Student: The target is a nuclear transport factor 2 family protein from Alphaproteobacteria: MDKIHLAQFAEATAHNDPDTAFKHVSEHIVLHSPIFDDAFIGKAEVRRVIQAVKSIVDATARTGIAEGDDRVVVFNTITLGGVSAETAELIQVDADGLIDRITVMWRPLRALLEGQGRLAGLLGRDR

The starting binder is a nanobody: EVQLVESGGGVVQPGGSLRLSCVASRITVSFNDMAWYRQTPGNQRDWLATIFFIGATLYADSVKGRFTVSRDNAKNTVYLQMNSLRPEDTALYYCRDSDYDYWGQGTLVTVSS

All structures and binding effects here come from computation, not measurement.

In the first round, does F31S/L58V, numbered sequentially along the binder, push affinity up or down?

Tutor: Far down, by prediction. The binder's F31, in CDR1, rests against target T63 and G64 and makes a backbone hydrogen bond with target R62, while L58, in CDR2, only grazes target I4 and Q8. The variant has no reliable placement. Losing the large nonpolar ring seems the likelier cause, though the two swaps are not separated. The starting design remains the parent, the best design so far.

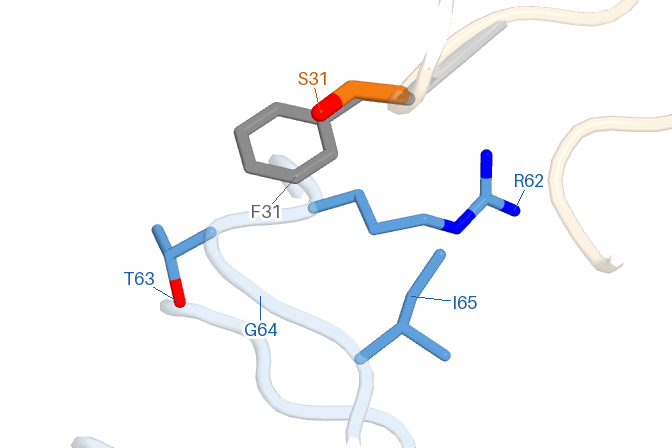
F31S overlaid on the parent's pose near target R62, T63, G64 and I65, with the old side chain gray, the new one orange and target residues blue. Here and below, any dashes link polar atoms that lie close in one sampled model; the text counts only contacts that most of the models share.

Student: What is the expected outcome of F52G/F53Y relative to the parent?

Tutor: Likely much impaired. In the binder's CDR2, F52 lies on target helix residues I4 and A7, and F53 reaches between helix and sheet to touch target A10, R62, I65 and V74. Glycine removes one ring, and tyrosine adds a hydroxyl in largely nonpolar surroundings. Either could explain why no convincing complex emerges.

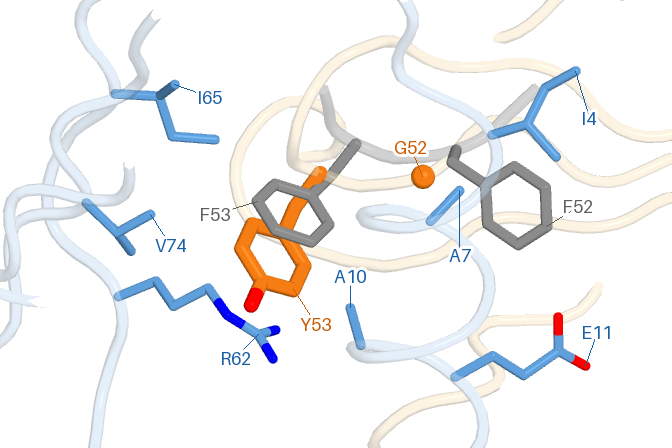
F52G/F53Y with target I4, A7, A10, R62, I65 and V74.

Student: Predict the consequence of D33K/I54Y for target engagement.

Tutor: Probably far weaker engagement. The binder's D33, in CDR1, sits near the similarly charged target E11, so lysine looks attractive on paper. But binder I54, in CDR2, fits against target K3, L6 and A7, with a backbone hydrogen bond to K3, and tyrosine may be too bulky there. Without a trustworthy pose, the effect of the charge reversal stays unknown.

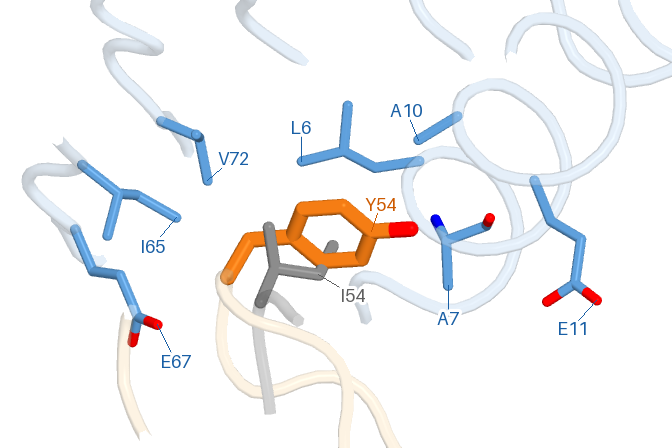
I54Y with target L6, A7, I65, E67 and V72.

Student: Is F31T/I54W worse at binding than the parent?

Tutor: Yes, it is predicted to be far worse. Threonine offers much less surface than phenylalanine to target T63 and G64, while tryptophan puts a double ring where isoleucine meets the target helix. Lost packing and crowding are both plausible, but the variant's position is too uncertain to tell.

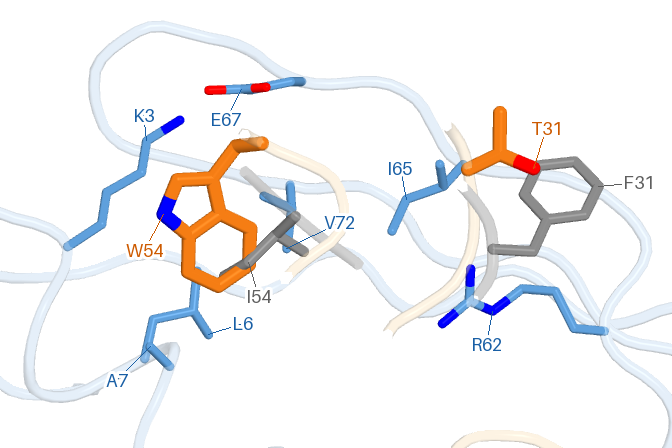
F31T/I54W with target K3, L6, A7, R62 and I65.

Student: Does F31M/L58Y tend to improve or spoil binding?

Tutor: It is expected to spoil it badly, leaving no dependable pose. Methionine keeps binder position 31 nonpolar, but its flexible chain may sit less well on the target strand. Tyrosine also adds bulk at binder position 58, at the edge of the interface near target I4 and Q8, so methionine cannot be blamed alone.

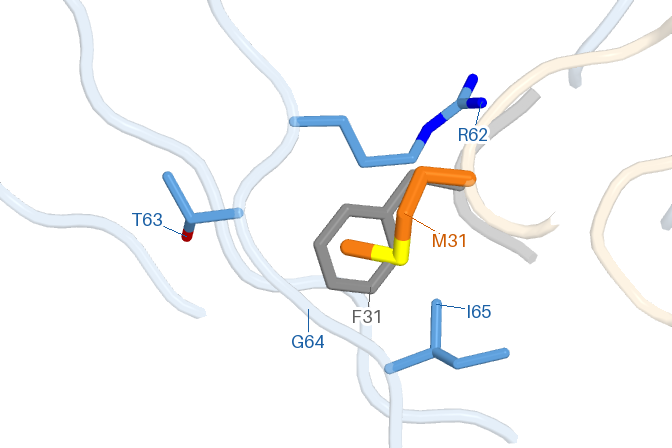
F31M beside target R62, T63, G64 and I65.

Student: Which way does F31Y/F52V move affinity?

Tutor: Sharply down, in the model. Tyrosine keeps the ring at binder position 31 and adds a hydroxyl, while valine shortens the side chain that covers target I4 and A7. No clear binding arrangement results, perhaps because the strand and helix contacts are disturbed together.

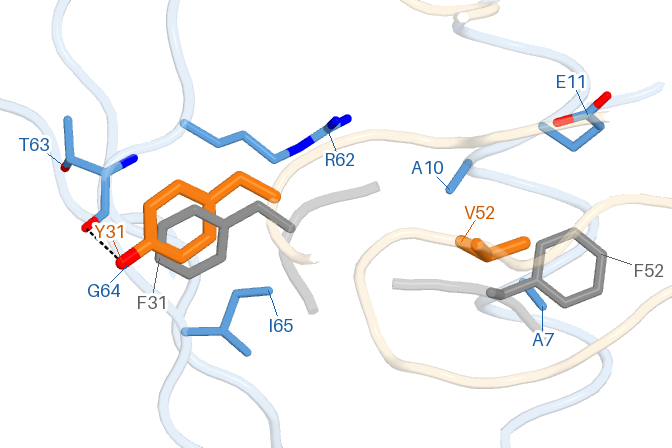
F31Y/F52V with target A7, A10, E11 and R62 through I65.

Student: How should F31R/F53Y compare with the parent?

Tutor: Binding is likely much impaired, and the variant cannot be placed with confidence. Arginine at binder position 31 would bring positive charge near target R62, and tyrosine at 53 again puts a polar group near target A10, I65 and V74. Both rounds containing F53Y fare badly, though each also alters another phenylalanine.

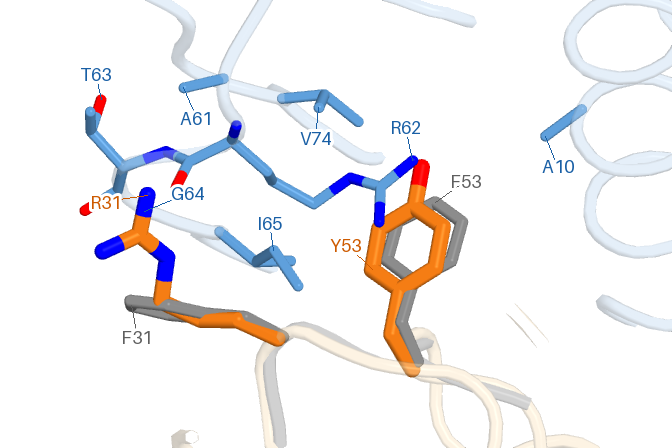
F31R/F53Y overlaid on the parent's pose, with target A10, R62, T63, I65 and V74.

Student: What does F53S/L58I do to engagement?

Tutor: Probably weakens it greatly. L58I is a conservative swap at the binder's margin, whereas F53S removes the ring spanning the target's helix and sheet. No credible pose remains, and the space that a small polar serine would leave is the more natural explanation.

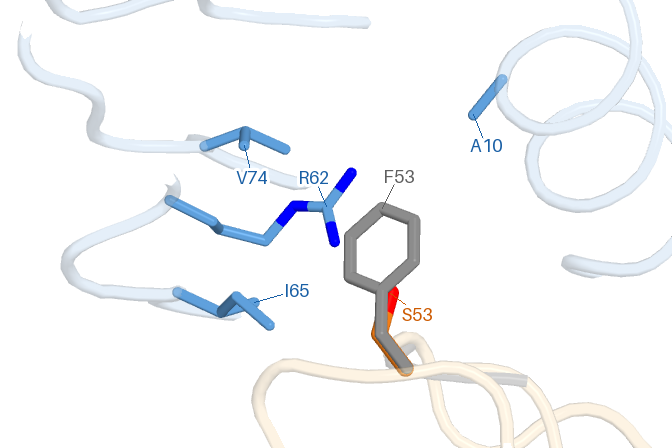
F53S overlaid on the parent's pose, with target A10, R62, I65 and V74.

Student: Is A56V/D99Y a worse binder than the parent?

Tutor: No, it is predicted to be better, and it becomes the parent. In CDR2, V56 keeps alanine's contacts with target K3 and I4 while offering more nonpolar surface. In CDR3, D99 only brushes target R62, whereas Y99 lies against both R62 and A14.

Elsewhere, binder D33, F52 and I54 gain contact with target E11, Q8 and V72 respectively, although I54 loses its contact with L6 and its backbone hydrogen bond to K3. Fuller packing may explain the gain, but either swap could supply it.

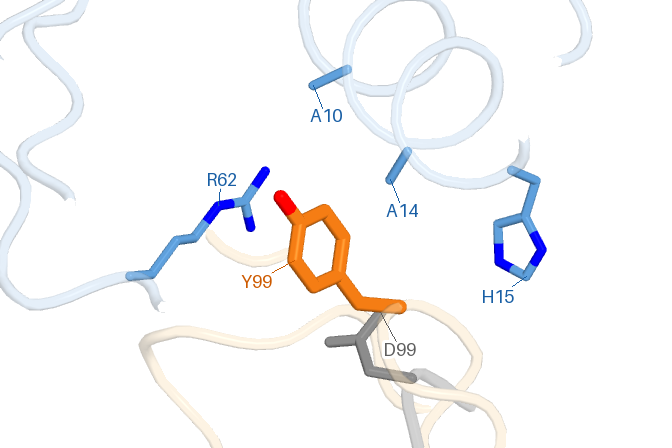
D99Y with target A10, A14, H15 and R62.

Student: On this parent, does S98I/Y99D improve or spoil binding?

Tutor: It is computed to spoil it. Binder position 98, in CDR3, keeps its backbone hydrogen bond to target H15, and isoleucine adds contact with target E11. Aspartate at 99 trades tyrosine's packing for a salt bridge with target R62, and binder I54 regains target L6. These contacts do not clearly explain the decline, though a nonpolar group against charged E11 may be unfavorable.

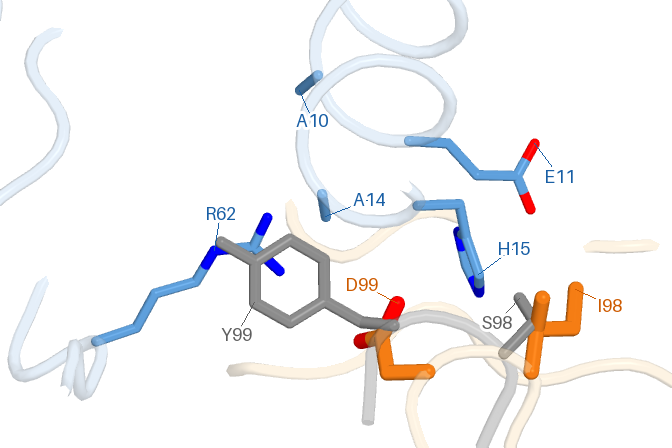
S98I/Y99D with target E11, A14, H15 and R62.

Student: Does D33S/S98I send affinity up or down?

Tutor: Down, by prediction. Serine at binder position 33 replaces a like-charge pairing with a hydrogen bond to target E11, and I98 retains the backbone bond to target H15. Binder F53 also gains contact with E11, and binder D101 with H15. That all looks favorable, so the contacts leave the loss unexplained. S98I, shared with the previous round, is a suspect.

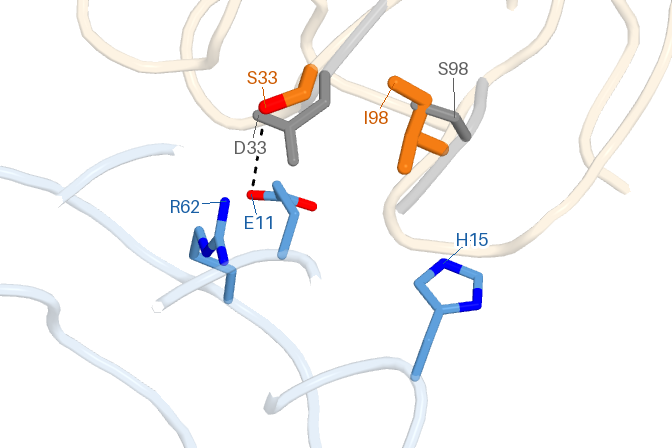
D33S/S98I with target E11, H15 and R62.

Student: What outcome is expected for F31S/Y99D against the parent?

Tutor: Likely much impaired binding, with no settled pose. In this parent, F31 covers the target strand from R62 through I65, and Y99 touches target A14 and R62. Both rings give way to small polar groups. The result echoes the first round and suggests that serine cannot cover that strand.

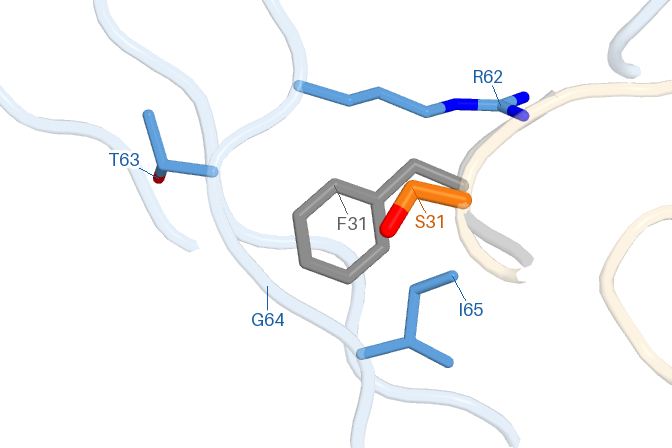
F31S overlaid on the parent's pose beside target R62 through I65.

Student: Predict how Y99D/Y100N affects engagement.

Tutor: Probably no real change, so the parent stays. Binder D99 forms a salt bridge with target R62 in place of tyrosine's packing. Its CDR3 neighbor Y100 only skims target T60, A61 and R62, and N100 makes no lasting contact. Binder I54 recovers its backbone bond to target K3, while binder D33 and F52 lose some packing. The trades may balance, which points toward F31S as the main problem in the previous round.

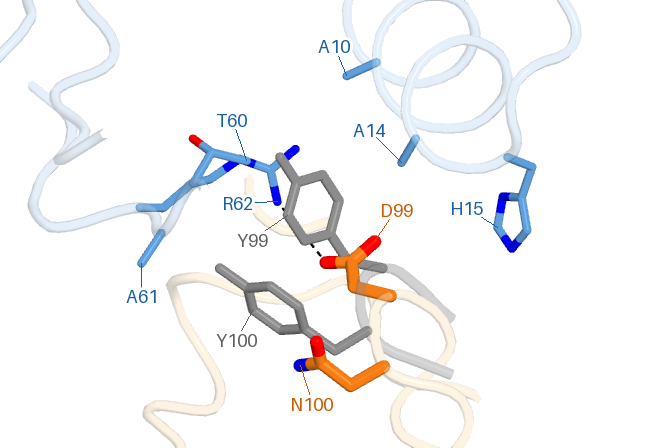
Y99D/Y100N with target A14, T60, A61 and R62.

Student: Does F31L/Y100N bind worse than the parent?

Tutor: No, it is modelled as better, and both swaps carry forward. Binder L31 preserves phenylalanine's contacts with target R62 through I65, including the backbone hydrogen bond, while N100 gives up tyrosine's faint contacts. Binder D33 gains a salt bridge with target R62, and binder F53 now reaches target L6. Leucine may cover the strand while letting its neighbors settle closer, but its effect is not separated from that of Y100N.

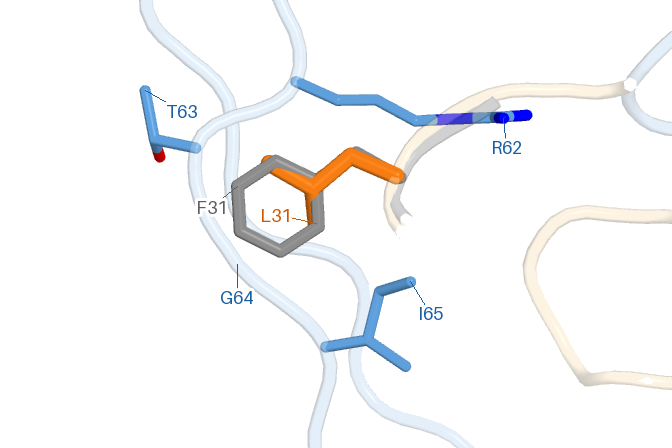
F31L against target R62, T63, G64 and I65.

Student: Does L31N/Y99D tend to help or harm binding?

Tutor: It is expected to harm it severely, and no reliable complex appears. Asparagine is close to leucine in size but polar, so the target strand from R62 through I65 seems to need a nonpolar partner. The binder also loses the ring against target A14 and R62, but that loss is tolerated in Y99D/Y100N, making L31N the likelier cause.

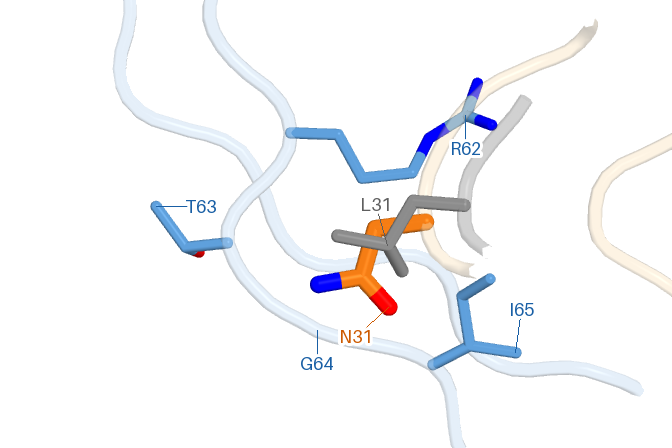
L31N beside target R62, T63, G64 and I65.

Student: Does F53V/I54E raise or lower affinity?

Tutor: It lowers predicted affinity greatly, and the binder adopts a different pose. Where F53 touches target L6, A10, R62, I65 and V74, V53 scarcely reaches R62. Binder position 54 leaves target K3 and A7, and its glutamate instead pairs with R62 and lies on G64 and I65. The new salt bridge apparently cannot make up for the lost nonpolar fit.

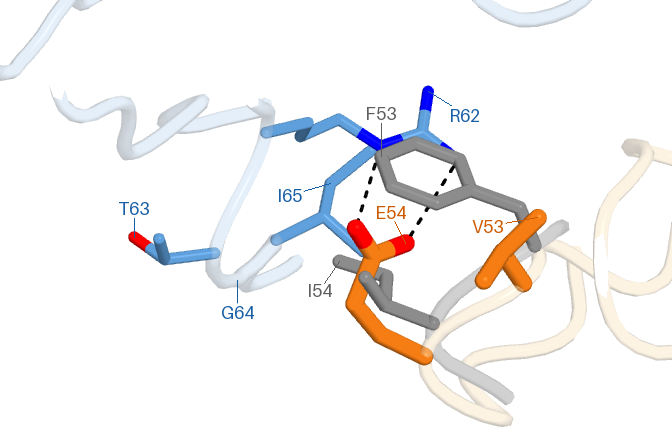
F53V/I54E with the parent laid onto the variant's pose, beside target R62 through I65.

Student: What is the expected outcome of D33S/Y99D relative to the parent?

Tutor: Likely comparable, so the parent is kept. Binder S33 sheds the like-charge pairing with target E11, which it now hardly touches, but also loses the salt bridge to target R62. Binder D99 makes its own bridge to R62 in place of tyrosine's packing, and binder F53 loses target L6. One acid may stand in for the other. Since these swaps are tolerated together, S98I looks more responsible for the declines in its two rounds, although those use an earlier parent.

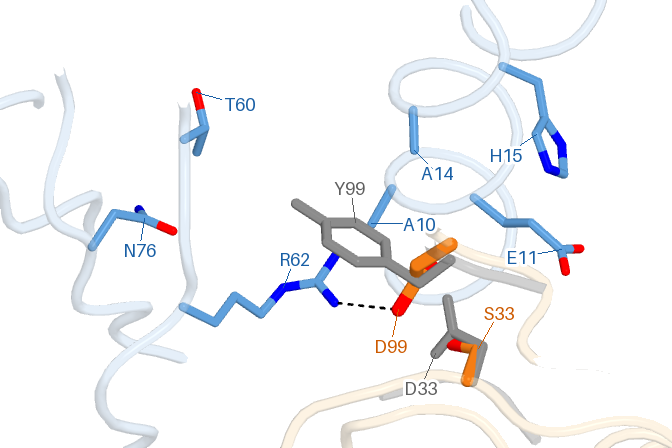
D33S/Y99D with target E11, A14, H15, R62 and N76.

Student: Which design comes out best overall?

Tutor: The one carrying F31L/A56V/D99Y/Y100N, which is predicted to bind far better than the start and has a confidently modelled interface. Its sequence is: EVQLVESGGGVVQPGGSLRLSCVASRITVSLNDMAWYRQTPGNQRDWLATIFFIGVTLYADSVKGRFTVSRDNAKNTVYLQMNSLRPEDTALYYCRDSYNDYWGQGTLVTVSS

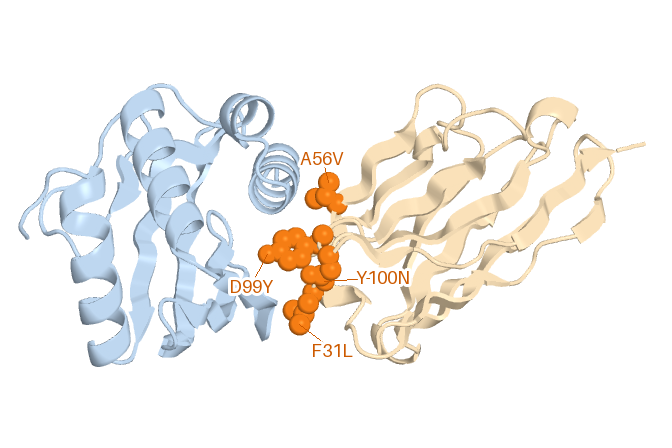
The whole final complex, with the target pale blue, the binder pale orange and the side chains of F31L/A56V/D99Y/Y100N as orange spheres.

Student: What does this target want from a binder?

Tutor: The predictions favor nonpolar coverage of its helix and the neighboring sheet. On the binder, that means leucine or phenylalanine at 31 along target R62 through I65, F53 between helix and sheet, and F52, I54 and V56 along the helix, with L58 at the edge. They also favor serine at 98, which hydrogen-bonds to target E11 and, through a backbone bond, to H15. Target R62 accepts an acidic partner from binder position 33 or 99, tyrosine also suits 99, and position 100 needs no ring.

The predictions argue against small or polar residues at 31, shrinking 52 or 53, tyrosine at 53, large rings or an acid at 54, and isoleucine at 98. Because every round pairs two swaps, these preferences for single positions remain inferences.